The target is nodulation protein D 1 from Polyangia, possibly a single domain of it: MTRARALWFPIRWGILRTPLNRGHFVCLFDPRHVRLGARPSKRTYLAQEHVIVSYNGDLRGTVEDRLGVERRVRCSVASFSAIGAIVDGSQLVATLPDVFAAQLVRQRPHLRSAPFPFAHPAGGMDLLWPAALDGDDACAFVRAAIIDIAKQRSSV

The starting binder is a 68-residue miniprotein: MKSYKEELKEYAEEEKLDYQDPDANEYLDDILEELIEKFSKKTGNPSIAKMIREKFKDGFLVVFTEEN

Co-folded model of the target and the binder:
């Protein structure tokens, strides 16, 4: 269990936190080269060629490690931000958190996403800030704006 | 005496929260740029962007709550 509970993070550490997003994996692809359908099956997903995020260059990613299945991995990249250039114009499928996929689709509007066909646990990103700055009006304004933008990105 | 950013990082390390993930940091940076653009346009004062970046630099840290 990785979610913070407010009652278990006492003020003596001086750090506050709030969720920015809670998300899930999606499949990102170029529909000019790949047909996954609106809700791809596990079989259809595993039949594709894949690009993965791997910081150390491994061809095993989160799907292999967490789910015990193997994908046909053709390359790896060091970050989700690099995925768009690899998927655009190719037959490769990427699996990544929905918030990153949405950003890449905004940058490259012909790309599409579809639901990831395997279950995975909830997760996401939290924003941390010092308790000493909680009452600072400029920091509170910036914090509220960050949270609002994160909410808008998750709802789209 | 520690900076706020150092305190945030120490907290994240104690809680085993990943604050070094480049995708999480890029996500927050993209949000910051959208915020600055909206706020600068709303106020008509481009120097506000500098003040927001300065507050942001030391006042916030993003972490992943699970592994990729």

The binder's strand pairs with the target's strand at G124, D126 and L128. Its first helix lies over target W13, I15 and P130, and its second runs from target F80 and F100 toward I146, I149 and R153. Every structure and binding effect here is a model prediction, not an experimental finding. Swaps are always in the binder, and the starting design is the first running best.

Binder E7 has no steady target contact, while F60 packs on target L127, W129, C139, V142 and R143. Should I worry that E7K+F60Y might wreck binding?

No, it seems to leave predicted binding alone. K7 only grazes the target. Y60 keeps L127, W129 and R143 and hydrogen-bonds to R143, perhaps offsetting its lost packing on C139 and V142.

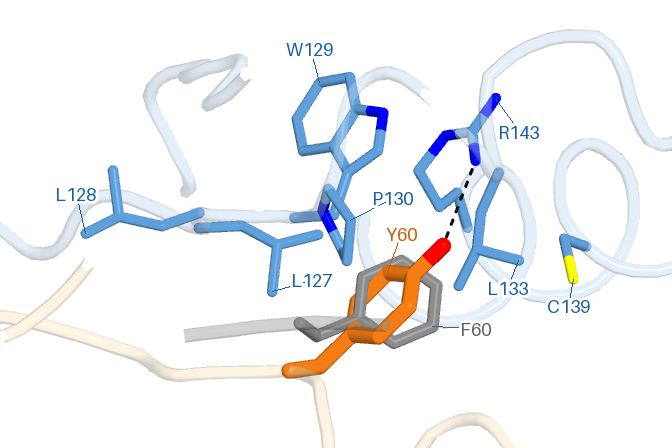
F60Y near target L127, W129 and R143, with the old side chain gray, the new one orange and target residues blue. Throughout, dashed lines are the polar contacts of just the one model drawn; the text goes by what most predictions agree on, which may be fewer bonds.

Y11F+F60Y pairs that same tyrosine swap with a change at binder Y11, which rests on target W13, I15 and L128. Is this variant stronger than the running best, or weaker?

Neither; it is predicted to bind about equally. F11 keeps I15 and L128 but loses W13, and Y60 hydrogen-bonds to target R143 and the C139 backbone. Both positions stay aromatic, which probably preserves enough packing.

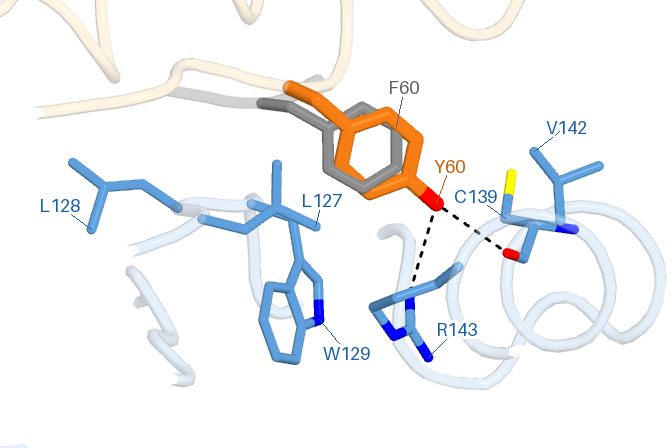
F60Y with target W129, C139 and R143.

Binder E34 packs on target I149 and forms a salt bridge with R153, and F60 fills its patch around target W129. Good or bad for binding: E34I+F60P?

Bad, by prediction. I34 touches I149 and R153 but cannot form the salt bridge, and P60 reaches only L127. Losing the large ring is a plausible cause, though the swaps are not tested separately.

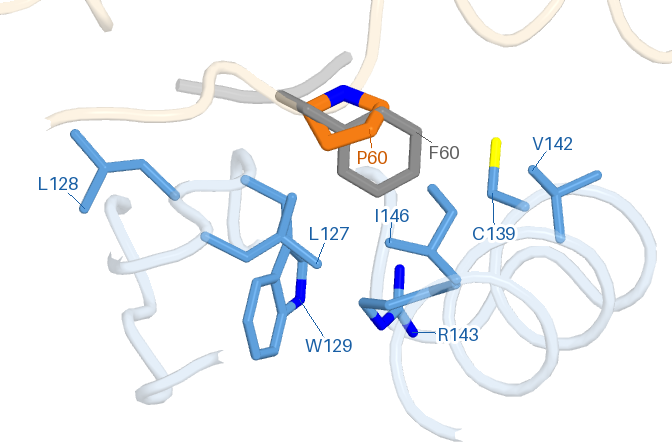
F60P with target L127, W129 and V142.

Binder E15 has no steady contact, and L28 sits against target L127 and I146. Does E15Q+L28I retain less affinity than the running best?

No, predicted affinity is about the same. Q15 stays uninvolved and I28 keeps only I146. Binder L32 also settles on I146, so nearby hydrophobic residues may share the work.

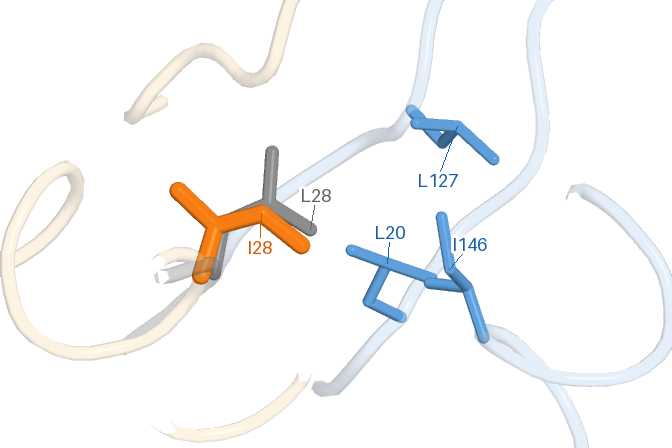
L28I with target L20, L127 and I146.

Binder Y4 covers target P130, A132 and L133, and L35 touches target A145. Could Y4F+L35V spoil binding?

No, the model shows little change. F4 keeps the same partners, suggesting the hydroxyl is dispensable, and V35 meets both A145 and I149.

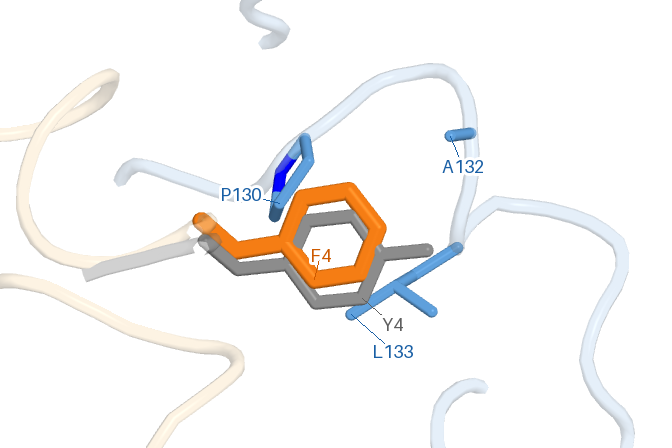
Y4F with target P130, A132 and L133.

Y11S+E15P replaces the binder ring lying on target W13, I15 and L128, along with a glutamate that has no steady partner. Stronger binder or weaker?

Neither, in the prediction, although the pose shifts. S11 has no steady contact, and binder Y4 leaves its patch. New interactions may compensate, including a backbone hydrogen bond from P15 to target I11 and a salt bridge from binder D30 to target R106.

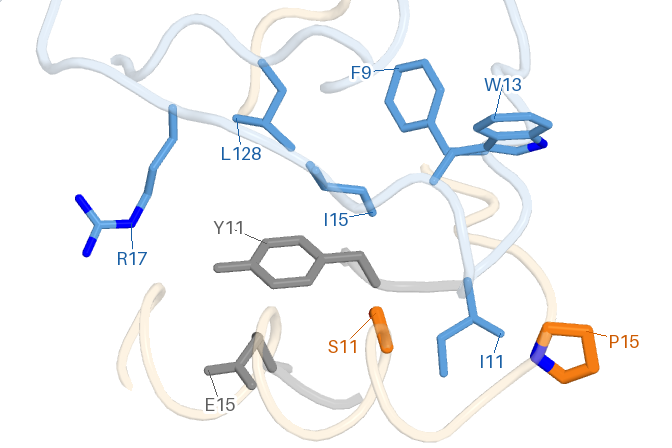
Y11S+E15P with target I11, W13, I15 and L128.

Binder E26 hydrogen-bonds to target S81, while K55 forms a salt bridge with target D136 and packs on A138 and C139. Is E26K+K55Q good or bad for binding?

Neither good nor bad, as modelled. Both new residues lack steady target contacts. The old polar links may be worth little because water competes for them.

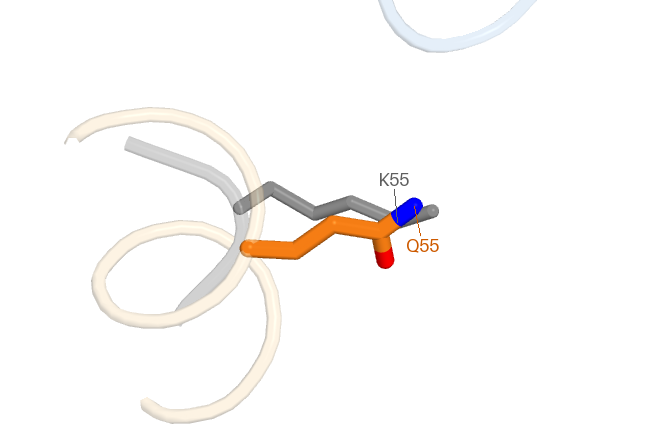
K55Q, with the old binder laid onto the new pose and no target residue close enough to draw.

Binder G59 only brushes the target around P130 and L133, and N68 has no steady contact. Does G59I+N68V hold less affinity than the running best?

No, computed affinity stays level. I59 packs on target L133 and C139, and V68 on P121. Binder Y4 and L8 lose some packing nearby, so the added bulk may simply trade one contact for another.

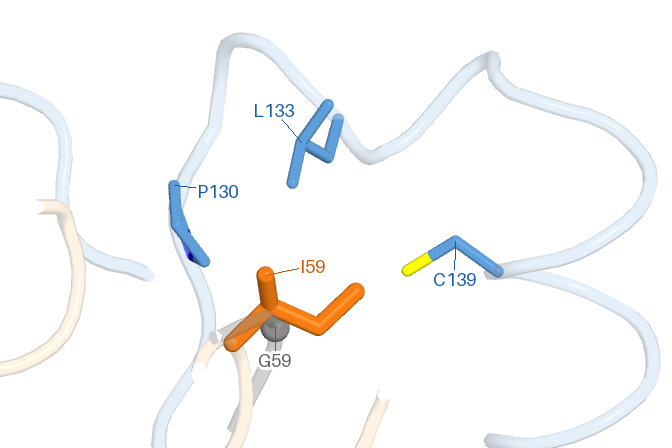
G59I with target P130, L133 and C139.

K55R+E66D alters the binder lysine paired with target D136 and a glutamate that skims target A122 and G123. Is there cause for worry?

No, binding is expected to be much the same. R55 keeps the salt bridge and packing and adds target V142, while D66 just skims G123. Each swap preserves charge, which fits the quiet result.

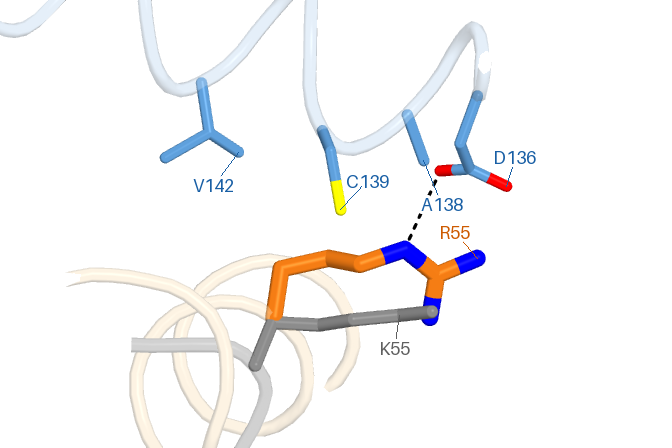
K55R with target D136, A138, C139 and V142.

Binder L17 leans on target R17, and F64 on target M125. Which better describes L17Q+F64Y: stronger than the running best, or weaker?

Neither; the two are predicted to be comparable. Q17 hydrogen-bonds to R17. Y64 leaves M125 for target G124 and a hydrogen bond to the A122 backbone, apparently an even exchange.

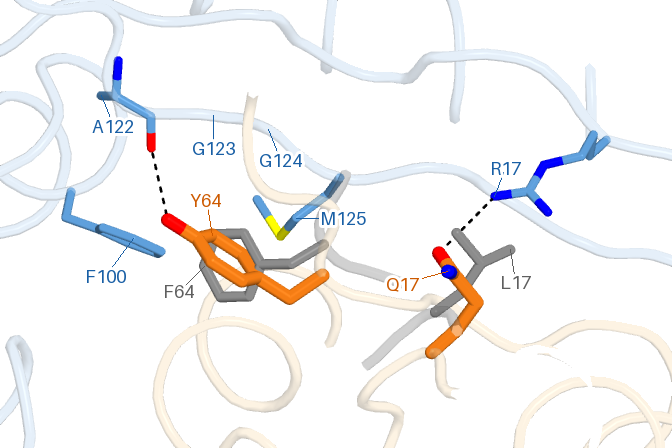
L17Q+F64Y with target R17, A122, G124 and M125.

Binder L35 contacts target A145, and F64 contacts target M125. Good or bad: L35E+F64Y?

Neither, according to the model. Y64 again moves to target G124. E35 packs on A145 and I149, perhaps using its carbon stem while its charge stays in water.

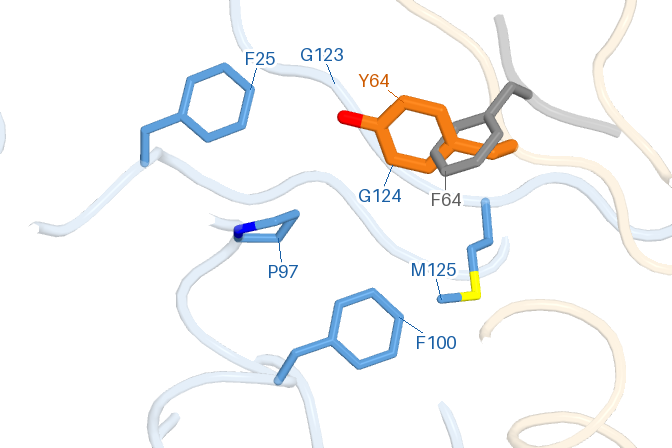
F64Y with target F100, G124 and M125.

Binder L28 touches target L127 and I146, and E34 touches target I149 and pairs with R153. Does L28W+E34D retain less affinity?

No, it is predicted to retain about as much. W28 spreads across target L20, M125, I146 and A150, while the shorter D34 hardly reaches R153. A gain may cancel a loss, or neither may matter much.

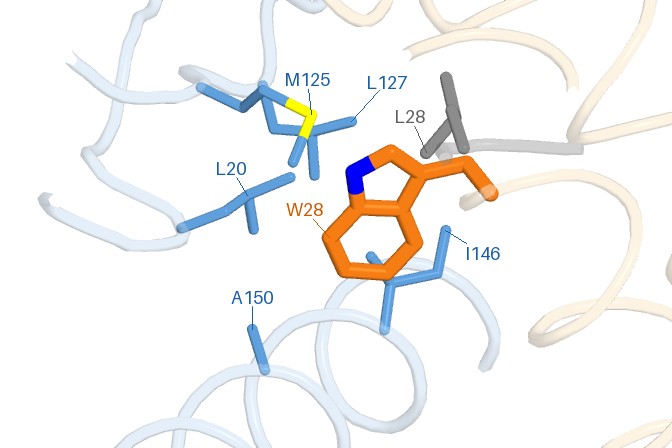
L28W with target L20, M125, I146 and A150.

Binder E15 has no steady partner, and V62 lightly touches target L20, M125 and D126. Might E15Q+V62L damage binding?

No, predicted binding holds steady. Q15 again finds no partner. L62 packs on L20 and M125, but binder L28 loses target L127 and I146, which may offset that gain.

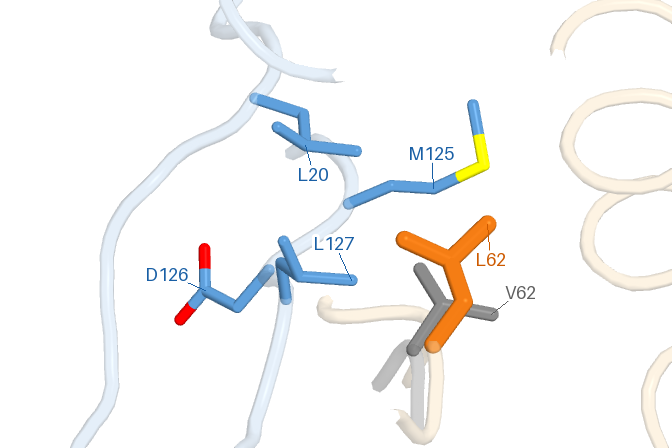
V62L with target L20, M125 and L127.

Binder F56 packs on target I146, and F64 on target M125. Is F56Q+F64W a stronger binder than the running best, or a weaker one?

A stronger one, by prediction, and it becomes the running best. Q56 has no steady contact, but binder L32 takes up I146. W64 keeps M125 and adds target F100, G123 and G124, and binder D30 gains target Q103 and R106. The broad indole ring plausibly bridges a surface that phenylalanine and tyrosine cover only partly, though F56Q may also contribute.

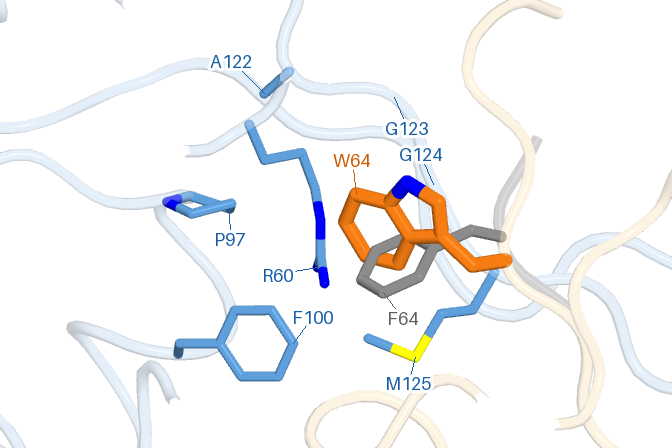
F64W with target F100, G123, G124 and M125.

With F56Q+F64W in place, binder D21 forms a salt bridge with target R60, and V62 packs on target M125. Good or bad for binding: D21N+V62I?

Good, in the model, and both swaps are carried into the new running best. Binder N21 trades the salt bridge for packing and a hydrogen bond with target Y55, which binder P22 also meets. I62 spans target L20 and M125, and its branched side chain suits a strand. V62L reached the same residues without a gain, so Y55 may matter, but neither swap is isolated.

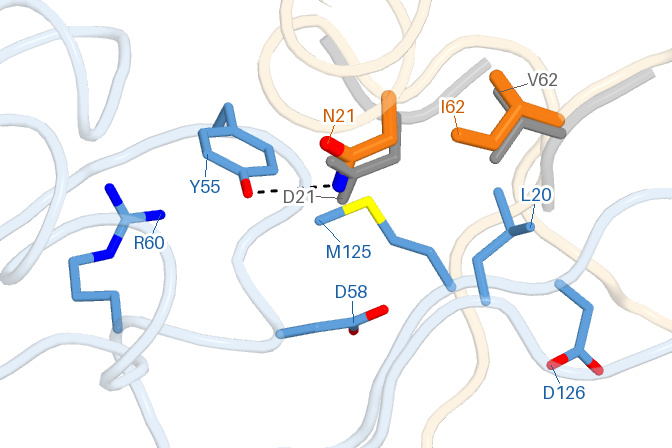
D21N+V62I with target L20, Y55, R60 and M125.

Binder T65 makes a backbone hydrogen bond with target G124, and E67 pairs with target R17 while lying near the like-charged D126. Does T65R+E67G retain less affinity than the running best?

No, its predicted affinity is similar. R65 keeps the backbone bond, pairs with D126 and hydrogen-bonds to the target's N21 backbone, but sits near the positive R17. G67 makes only faint contact. One mix of attraction and repulsion seems to replace another.

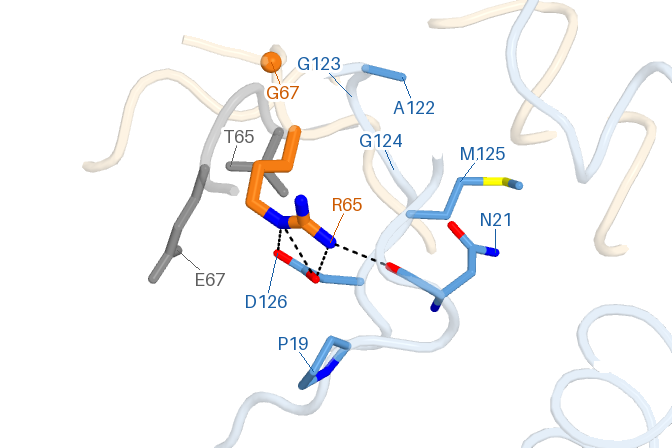
T65R+E67G with target N21, G124 and D126.

Binder K38 has no steady contact, and T65 bonds to the backbone of target G124. I'm worried K38R+T65R might hurt binding; should I be?

Yes, binding is predicted to worsen, so the running best stands. R38 pairs with target D148 and meets I149 and Q152, while R65 repeats its contacts, including the approach to R17. Binder E10 and Y11 lose target W13, and binder N21 loses its hydrogen bond to target Y55. Those losses may matter, but the contacts do not reveal which swap is responsible.

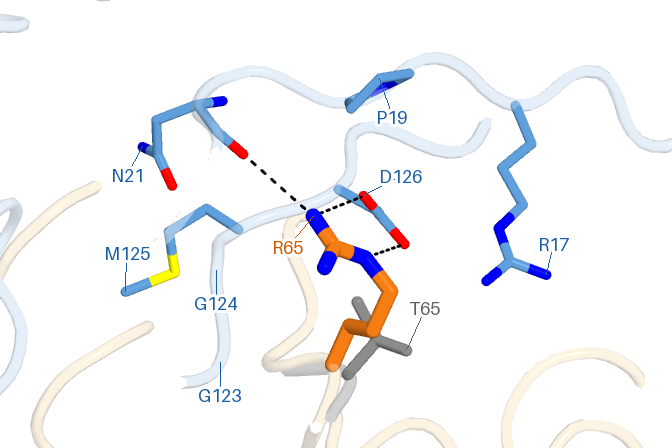
T65R with target R17, N21, G124 and D126.

The best design overall carries D21N+F56Q+V62I+F64W. It is predicted to bind better than the start, with a confidently modelled interface: MKSYKEELKEYAEEEKLDYQNPDANEYLDDILEELIEKFSKKTGNPSIAKMIREKQKDGFLIVWTEEN

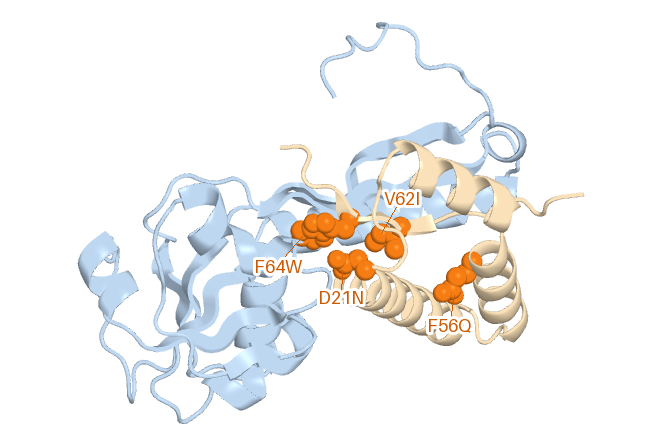
The final complex, with the target pale blue, the binder pale orange and side chains that differ from the start as orange spheres.

What does this target want from a binder?

The predictions favor a strand whose backbone at binder positions 61, 63 and 65 pairs with target L128, D126 and G124, flanked by hydrophobic side chains. That means an aromatic ring at 60 by target L127, isoleucine at 62 against L20 and M125, and tryptophan at 64 reaching F100. A neutral amide at binder 21 suits target Y55. The support for 21, 62 and 64 comes from paired swaps.

Binder L8 on target I15 and L128, D23 by F80, Y27 on V99 and M125, and I31 on I146 and I149 also carry the modelled interface, though none is varied. Binder positions 4, 11, 26, 28, 35 and 55 tolerate change.

The predictions argue against proline at 60 combined with loss of the acid at 34, and against arginines at both 38 and 65. Extra salt bridges or packing do not by themselves improve predicted binding, since they often come with losses elsewhere.